# Designing a nanobody against a Streptomycetaceae deaminase

An exposed β-sheet poses a mixed chemical problem: a binder must cover nonpolar side chains while satisfying the polar groups it buries beside them. On this deaminase from Streptomycetaceae, the site consists of strands bearing valine, leucine, threonine and tryptophan, bordered by loops with charged residues.

Target sequence: MPHTVSTLLVDRTVYTQSNVLGEGDPELHSAVQEFLDGLPPYQREPFAARCAETGLISDVLHRLDEQRGDGGEITLDEARPHFAESWISSIAVRPDDEQEHGKPVAPCRSCAALLAELGVEVVEVGQR

Starting nanobody: EVQLVESGGGLVQAGGSLRLSCVASGIISDYDFMAWYRQPPGNERDWVATIVAERTKYADSVKGRFTVSRDNAKNTLYLQMNSLEPEDTATYYCWDQLNLIWGQGTLVTVSS

The structures and binding effects here are computed, and should be taken as plausible guesses, not measurements. Residues are numbered sequentially along each chain, not by an antibody scheme. All edits are to the nanobody, in its binding loops CDR1, CDR2 and CDR3. Each candidate is compared with the baseline, the best design so far, and its edits are discarded unless it becomes the new baseline.

1. Phe33 to Ile in CDR1 is paired with Gln97 to Asn in CDR3. Phe33 covers target Thr7, Leu9 and Val14, while Gln97 hydrogen-bonds to target Thr7 and the backbone of Val5 and Ser89. The pair is predicted to be very damaging, and no reliable binding pose emerges. The smaller side chains may fall short of their partners, though neither can be blamed alone.

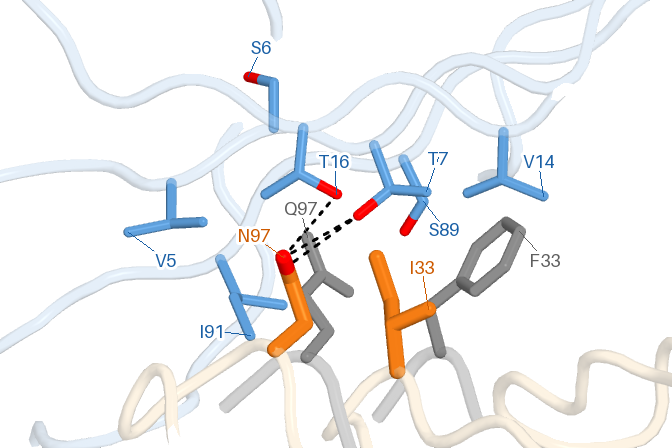
Gln97 to Asn and Phe33 to Ile near target Val5, Thr7, Val14 and Ser89, with old side chains gray, new ones orange and target residues blue. Each close-up shows one of several predicted models, with close polar atoms joined by dashes; the text counts only contacts that most of the models share.

2. The edits are Tyr31 to Asn and Lys57 to Val. Tyr31 rests on target Pro104 and Val125; Lys57 lies along target Leu9 and Trp87 and hydrogen-bonds to the Glu85 backbone. Computed binding goes down, and the nanobody's placement becomes uncertain. Losing the ring, the lysine's reach, or both could be responsible.

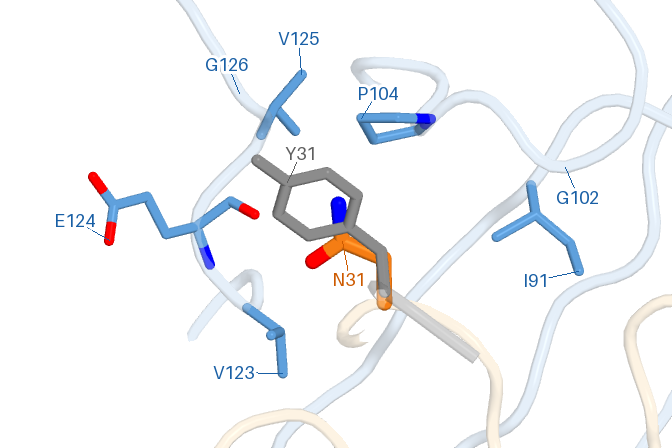
Tyr31 to Asn near target Gly102, Pro104 and Val125.

3. Val52 to Ile and Arg55 to His alter CDR2. Both original residues touch target Trp87; the valine also meets target Val123, and the arginine forms a salt bridge with target Glu121. The combination is expected to hurt. No dependable pose results, but histidine, shorter and mostly neutral, probably cannot keep the salt bridge.

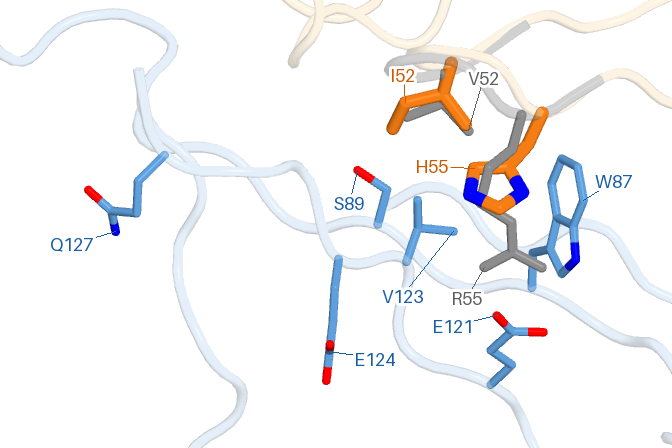
Arg55 to His and Val52 to Ile near target Trp87, Glu121 and Val123.

4. This candidate combines Ser29 to Pro, Asp32 to Gly and Val52 to Pro. Ser29 hydrogen-bonds to the backbone of target Gly102, Asp32 grazes target Ile91, and Val52 sits against target Trp87 and Val123. The set is computed to be strongly unfavorable, leaving the contacts unresolved. Proline restricts a backbone and glycine loosens it, so the loops may change shape.

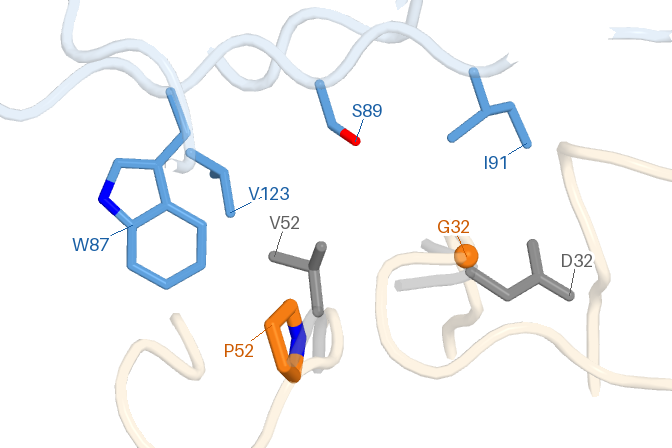
Val52 to Pro and Asp32 to Gly, overlaid on the baseline pose, near target Trp87, Ile91 and Val123.

5. Thr50 to Tyr and Thr56 to Trp enlarge residues that only brush target Val14 and Trp87, respectively. Computed binding falls, and the complex cannot be modelled with confidence. There may be too little room for one or both rings.

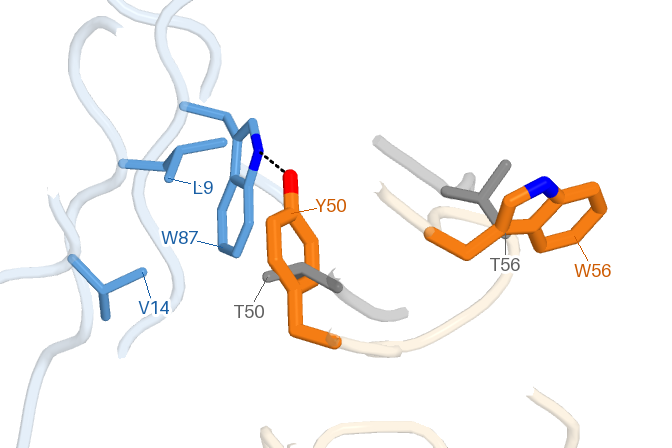
Thr50 to Tyr and Thr56 to Trp near target Leu9, Val14 and Trp87.

6. Phe33 to Leu, Gln97 to Glu and Leu98 to Phe come together. Phe33 and Gln97 both contact target Thr7, while Leu98 lies against target Ile91, His101 and Gly102. These edits are expected to hurt badly, and no clear pose remains. Among several possible causes, glutamate lacks glutamine's hydrogen-bond donor and would bring a charge against the target backbone.

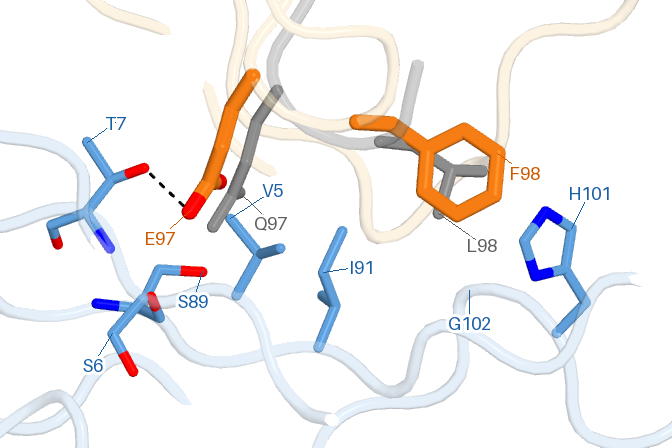
Gln97 to Glu and Leu98 to Phe near target Val5, Ser89, Ile91 and His101.

7. Ser29 to Thr adds a methyl group to the residue that hydrogen-bonds to the backbone of target Gly102. The edit is predicted to be advantageous and enters the baseline. Thr29 makes only glancing contact with that glycine, without the hydrogen bond, so the contacts do not explain the gain.

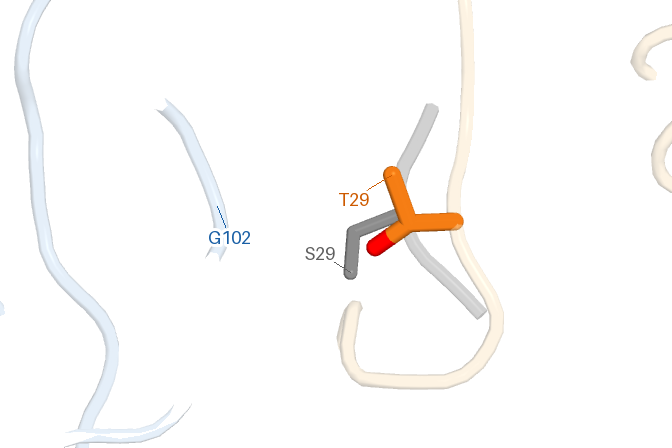
Ser29 to Thr beside target Gly102.

8. The edits are Asp32 to Asn, Thr50 to Ile and Thr56 to Ser. In this baseline Asp32 has no lasting contact, both threonines skim target Trp87, and Thr50 also skims target Leu9. Computed binding is essentially unchanged, so the baseline stands. Ile50 settles onto target Leu9, and nanobody Trp47 gains a hydrogen bond to the backbone of target Arg12. However, nanobody Tyr37 and Leu100 leave target Val14 and Val5, respectively, perhaps offsetting these gains.

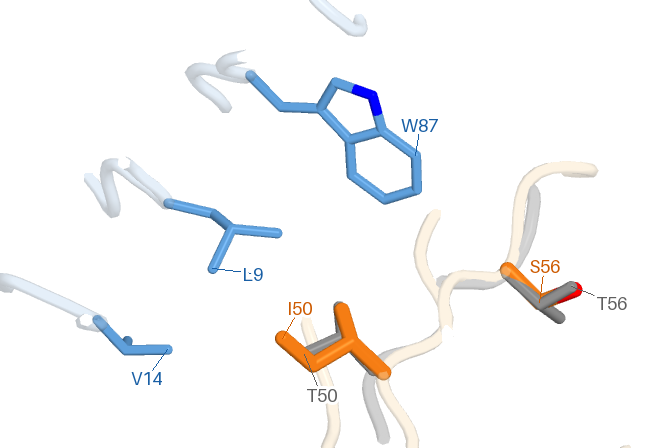
Thr50 to Ile and Thr56 to Ser near target Leu9, Val14 and Trp87.

9. Phe33 to Met accompanies Thr56 to Val and Leu100 to Tyr. Phe33 spans target Thr7, Leu9 and Val14, Thr56 lightly meets target Trp87, and Leu100 leans on target Val5. The candidate is predicted to be severely damaging and yields no trustworthy pose. Flexible methionine may be a poor substitute for a flat ring, although the other edits could contribute.

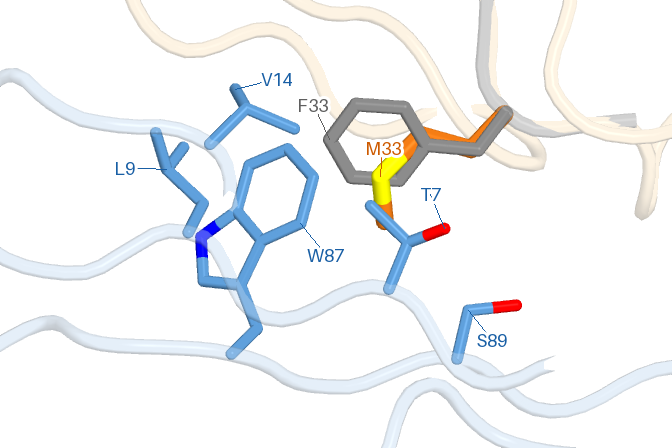
Phe33 to Met near target Thr7, Leu9 and Val14.

10. Thr56 to Ser, now alone, removes a methyl group at the fringe of target Trp87. It is computed to be unfavorable. Ser56 keeps the faint contact, but nanobody Tyr37 again parts from target Val14, suggesting an indirect effect on how the nanobody sits.

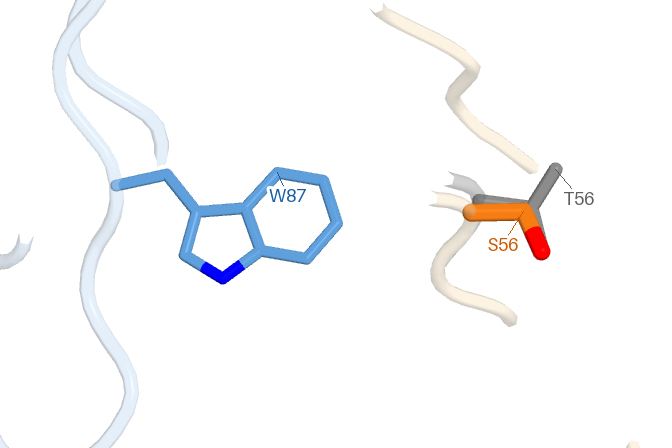
Thr56 to Ser beside target Trp87.

11. Tyr31 to Arg, Phe33 to Tyr and Val52 to Leu replace residues resting, respectively, on the target's Pro104, its patch around Val14, and its Trp87 and Val123. Computed binding drops sharply, with no well-defined pose. An added charge, an added hydroxyl or a longer side chain could each disturb this largely nonpolar packing.

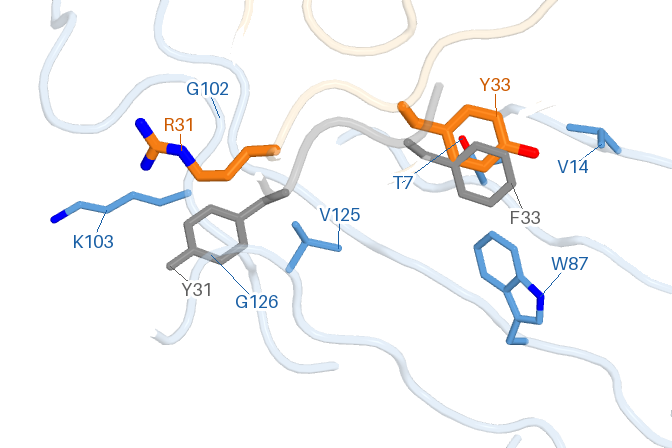
Tyr31 to Arg and Phe33 to Tyr near target Thr7, Val14, Lys103 and Val125.

12. Arg55 to Val is combined with Thr56 to Trp. Arg55 lies on target Trp87 and pairs with target Glu121, while Thr56 just reaches the same tryptophan. The result is computed to be highly unfavorable, and the new contacts are uncertain. Valine cannot form the salt bridge, which probably matters, and the bulky neighbor may add strain.

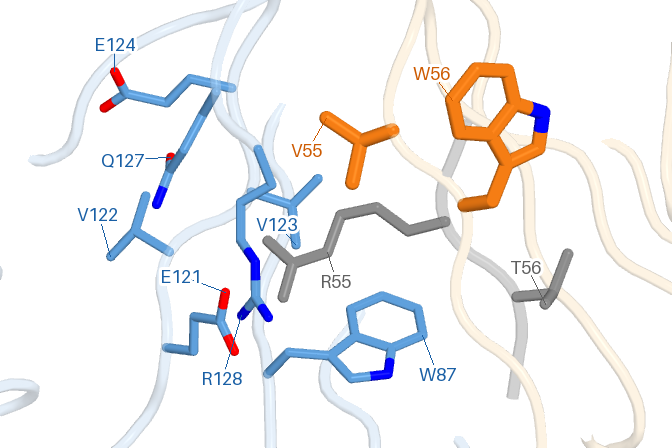
Arg55 to Val and Thr56 to Trp near target Trp87, Glu121 and Val123.

13. Thr56 to Phe and Lys57 to Arg both border target Trp87, with Lys57 also contacting target Leu9 and the Glu85 backbone. The pair is expected to hurt. Phe56 gains no real packing, and Arg57 keeps the nonpolar contacts but loses the backbone hydrogen bond. Nanobody Phe33 also leaves target Leu9. These losses may outweigh new contacts elsewhere with target Gly102 and Arg12.

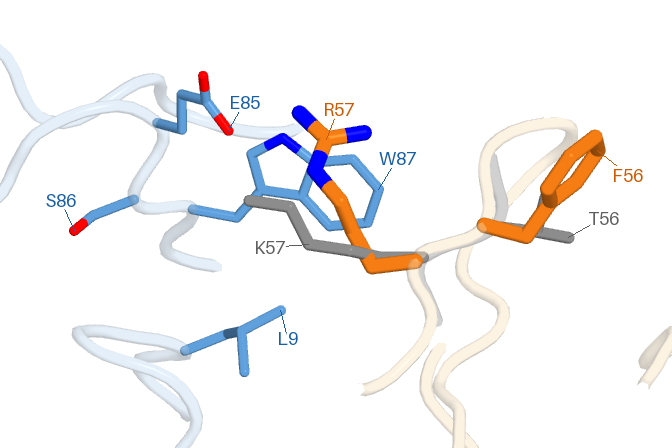
Lys57 to Arg and Thr56 to Phe near target Leu9, Glu85 and Trp87.

14. Ala53 to Gly trims a residue with no persistent target contact. Computed binding goes down. Gly53 makes no stable contact either, but nanobody Phe33 slips off target Leu9, possibly because a more flexible CDR2 supports the interface less well.

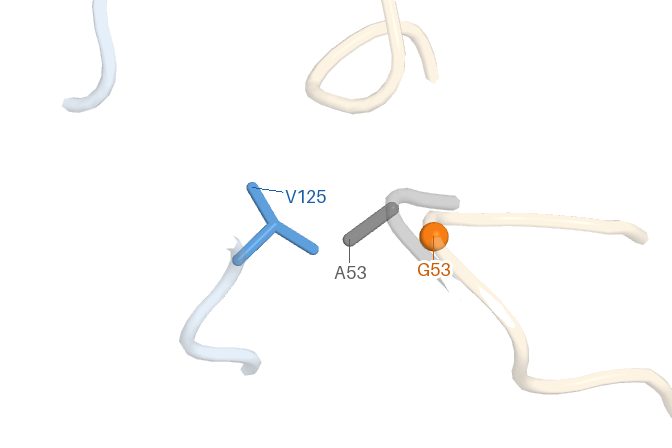
Ala53 to Gly, shown with target Val125.

15. Asp32 to Asn and Thr50 to Ile return, this time with Thr56 retained. Asp32 has no steady partner, and Thr50 only grazes target Leu9 and Trp87. The pair is expected to help and joins the baseline. Ile50 presses against both those residues, Asn32 brushes target Ile91, and nanobody Trp47 and Gln97 gain contacts with the target's Arg12 backbone and Val5, respectively. The target loses contacts at Leu9, Val14 and Glu85 with nanobody Phe33, Tyr37 and Lys57. Better nonpolar packing by isoleucine is a plausible benefit, but its effect cannot be separated from that of Asn32.

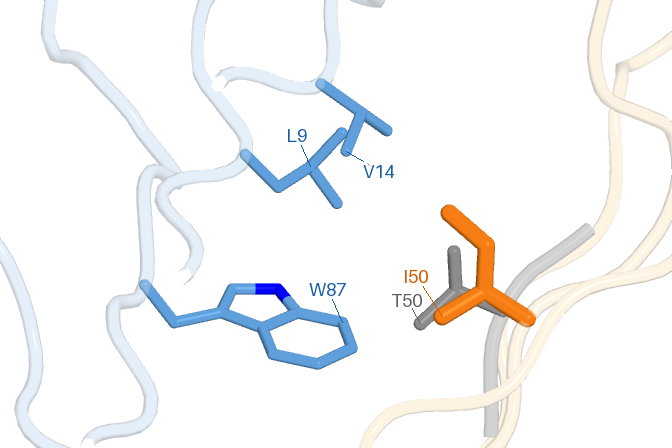
Thr50 to Ile near target Leu9, Val14 and Trp87.

16. Thr29 to Ser restores the starting residue at a position lightly touching target Gly102. The edit is predicted to be tolerated, with no clear change, and the baseline keeps Thr29. Serine does not recover its hydrogen bond. Threonine's earlier advantage apparently depends on the surrounding sequence.

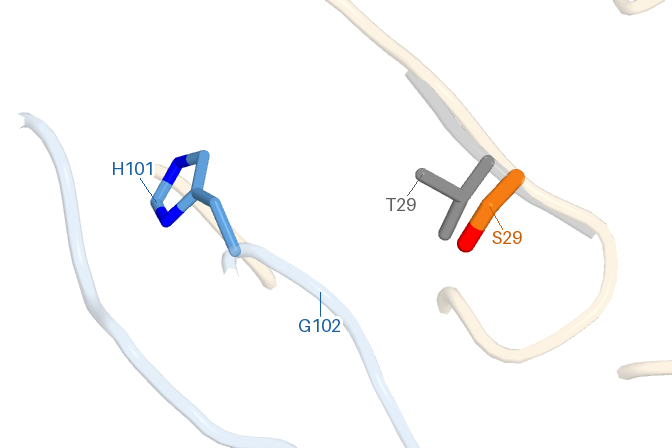
Thr29 to Ser near target His101 and Gly102.

17. The edits are Asp30 to Ser, Thr56 to Ser and Leu100 to Ile. Of the old residues, only Leu100 now has a steady contact, with target Val5. The set is computed to be favorable and becomes the baseline. Ser30 and Ser56 graze target Val125 and Trp87, respectively, while Ile100 has no lasting contact. Nanobody Phe33 regains target Leu9 and Lys57 its hydrogen bond to target Glu85, although nanobody Arg55 and Leu98 release target Val123 and Gly102. A small repositioning may explain the gain; since Ser56 alone is predicted to hurt in candidate 10, the other edits or the changed background probably matter.

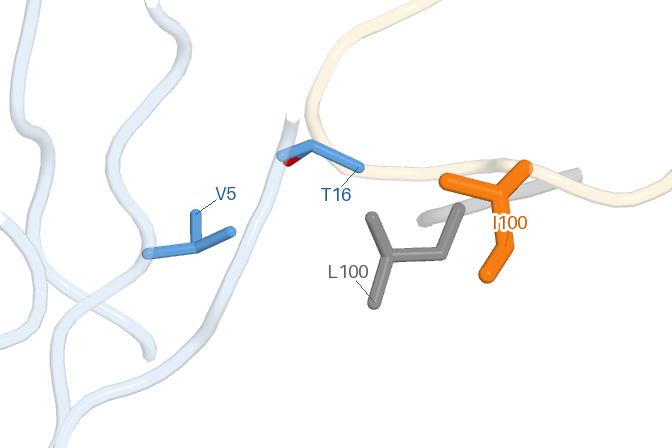
Leu100 to Ile near target Val5 and Thr16.

Candidate 17 is the best design overall, carrying Ser29 to Thr, Asp30 to Ser, Asp32 to Asn, Thr50 to Ile, Thr56 to Ser and Leu100 to Ile. It is computed to be far more favorable than the start, with moderate confidence in the modelled interface.

Final nanobody: EVQLVESGGGLVQAGGSLRLSCVASGIITSYNFMAWYRQPPGNERDWVAIIVAERSKYADSVKGRFTVSRDNAKNTLYLQMNSLEPEDTATYYCWDQLNIIWGQGTLVTVSS

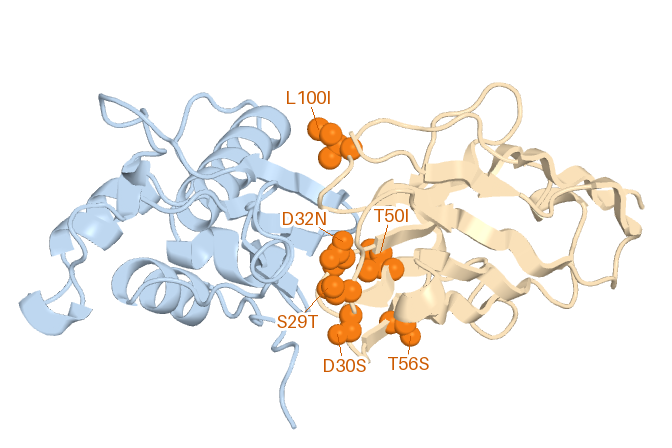
The final complex, with the target pale blue, the nanobody pale orange and side chains that differ from the start as orange spheres.

For this target, the predictions favor nonpolar cover across the sheet: aromatic Phe33, Trp47 and Trp95 over target Thr7, Leu9, Val14 and Thr16, and compact, branched Ile50 and Val52 against target Leu9, Trp87 and Val123. Nanobody Ile27, Tyr31 and Leu98 extend the packing onto the target's loops. The favored polar residues are long ones: Gln97 for the target's strand backbone, Arg55 for its Glu121 and Lys57 for its Glu85 backbone. These preferences rest on modelled contacts and grouped edits, so no individual residue is shown to be essential.

The predictions disfavor candidates that replace Phe33, Val52 or those polar anchors, put large rings at binder positions 50 or 56, or introduce proline or glycine into CDR1 or CDR2. They favor keeping the central contacts and making modest edits around them, each judged in the context of its neighbors.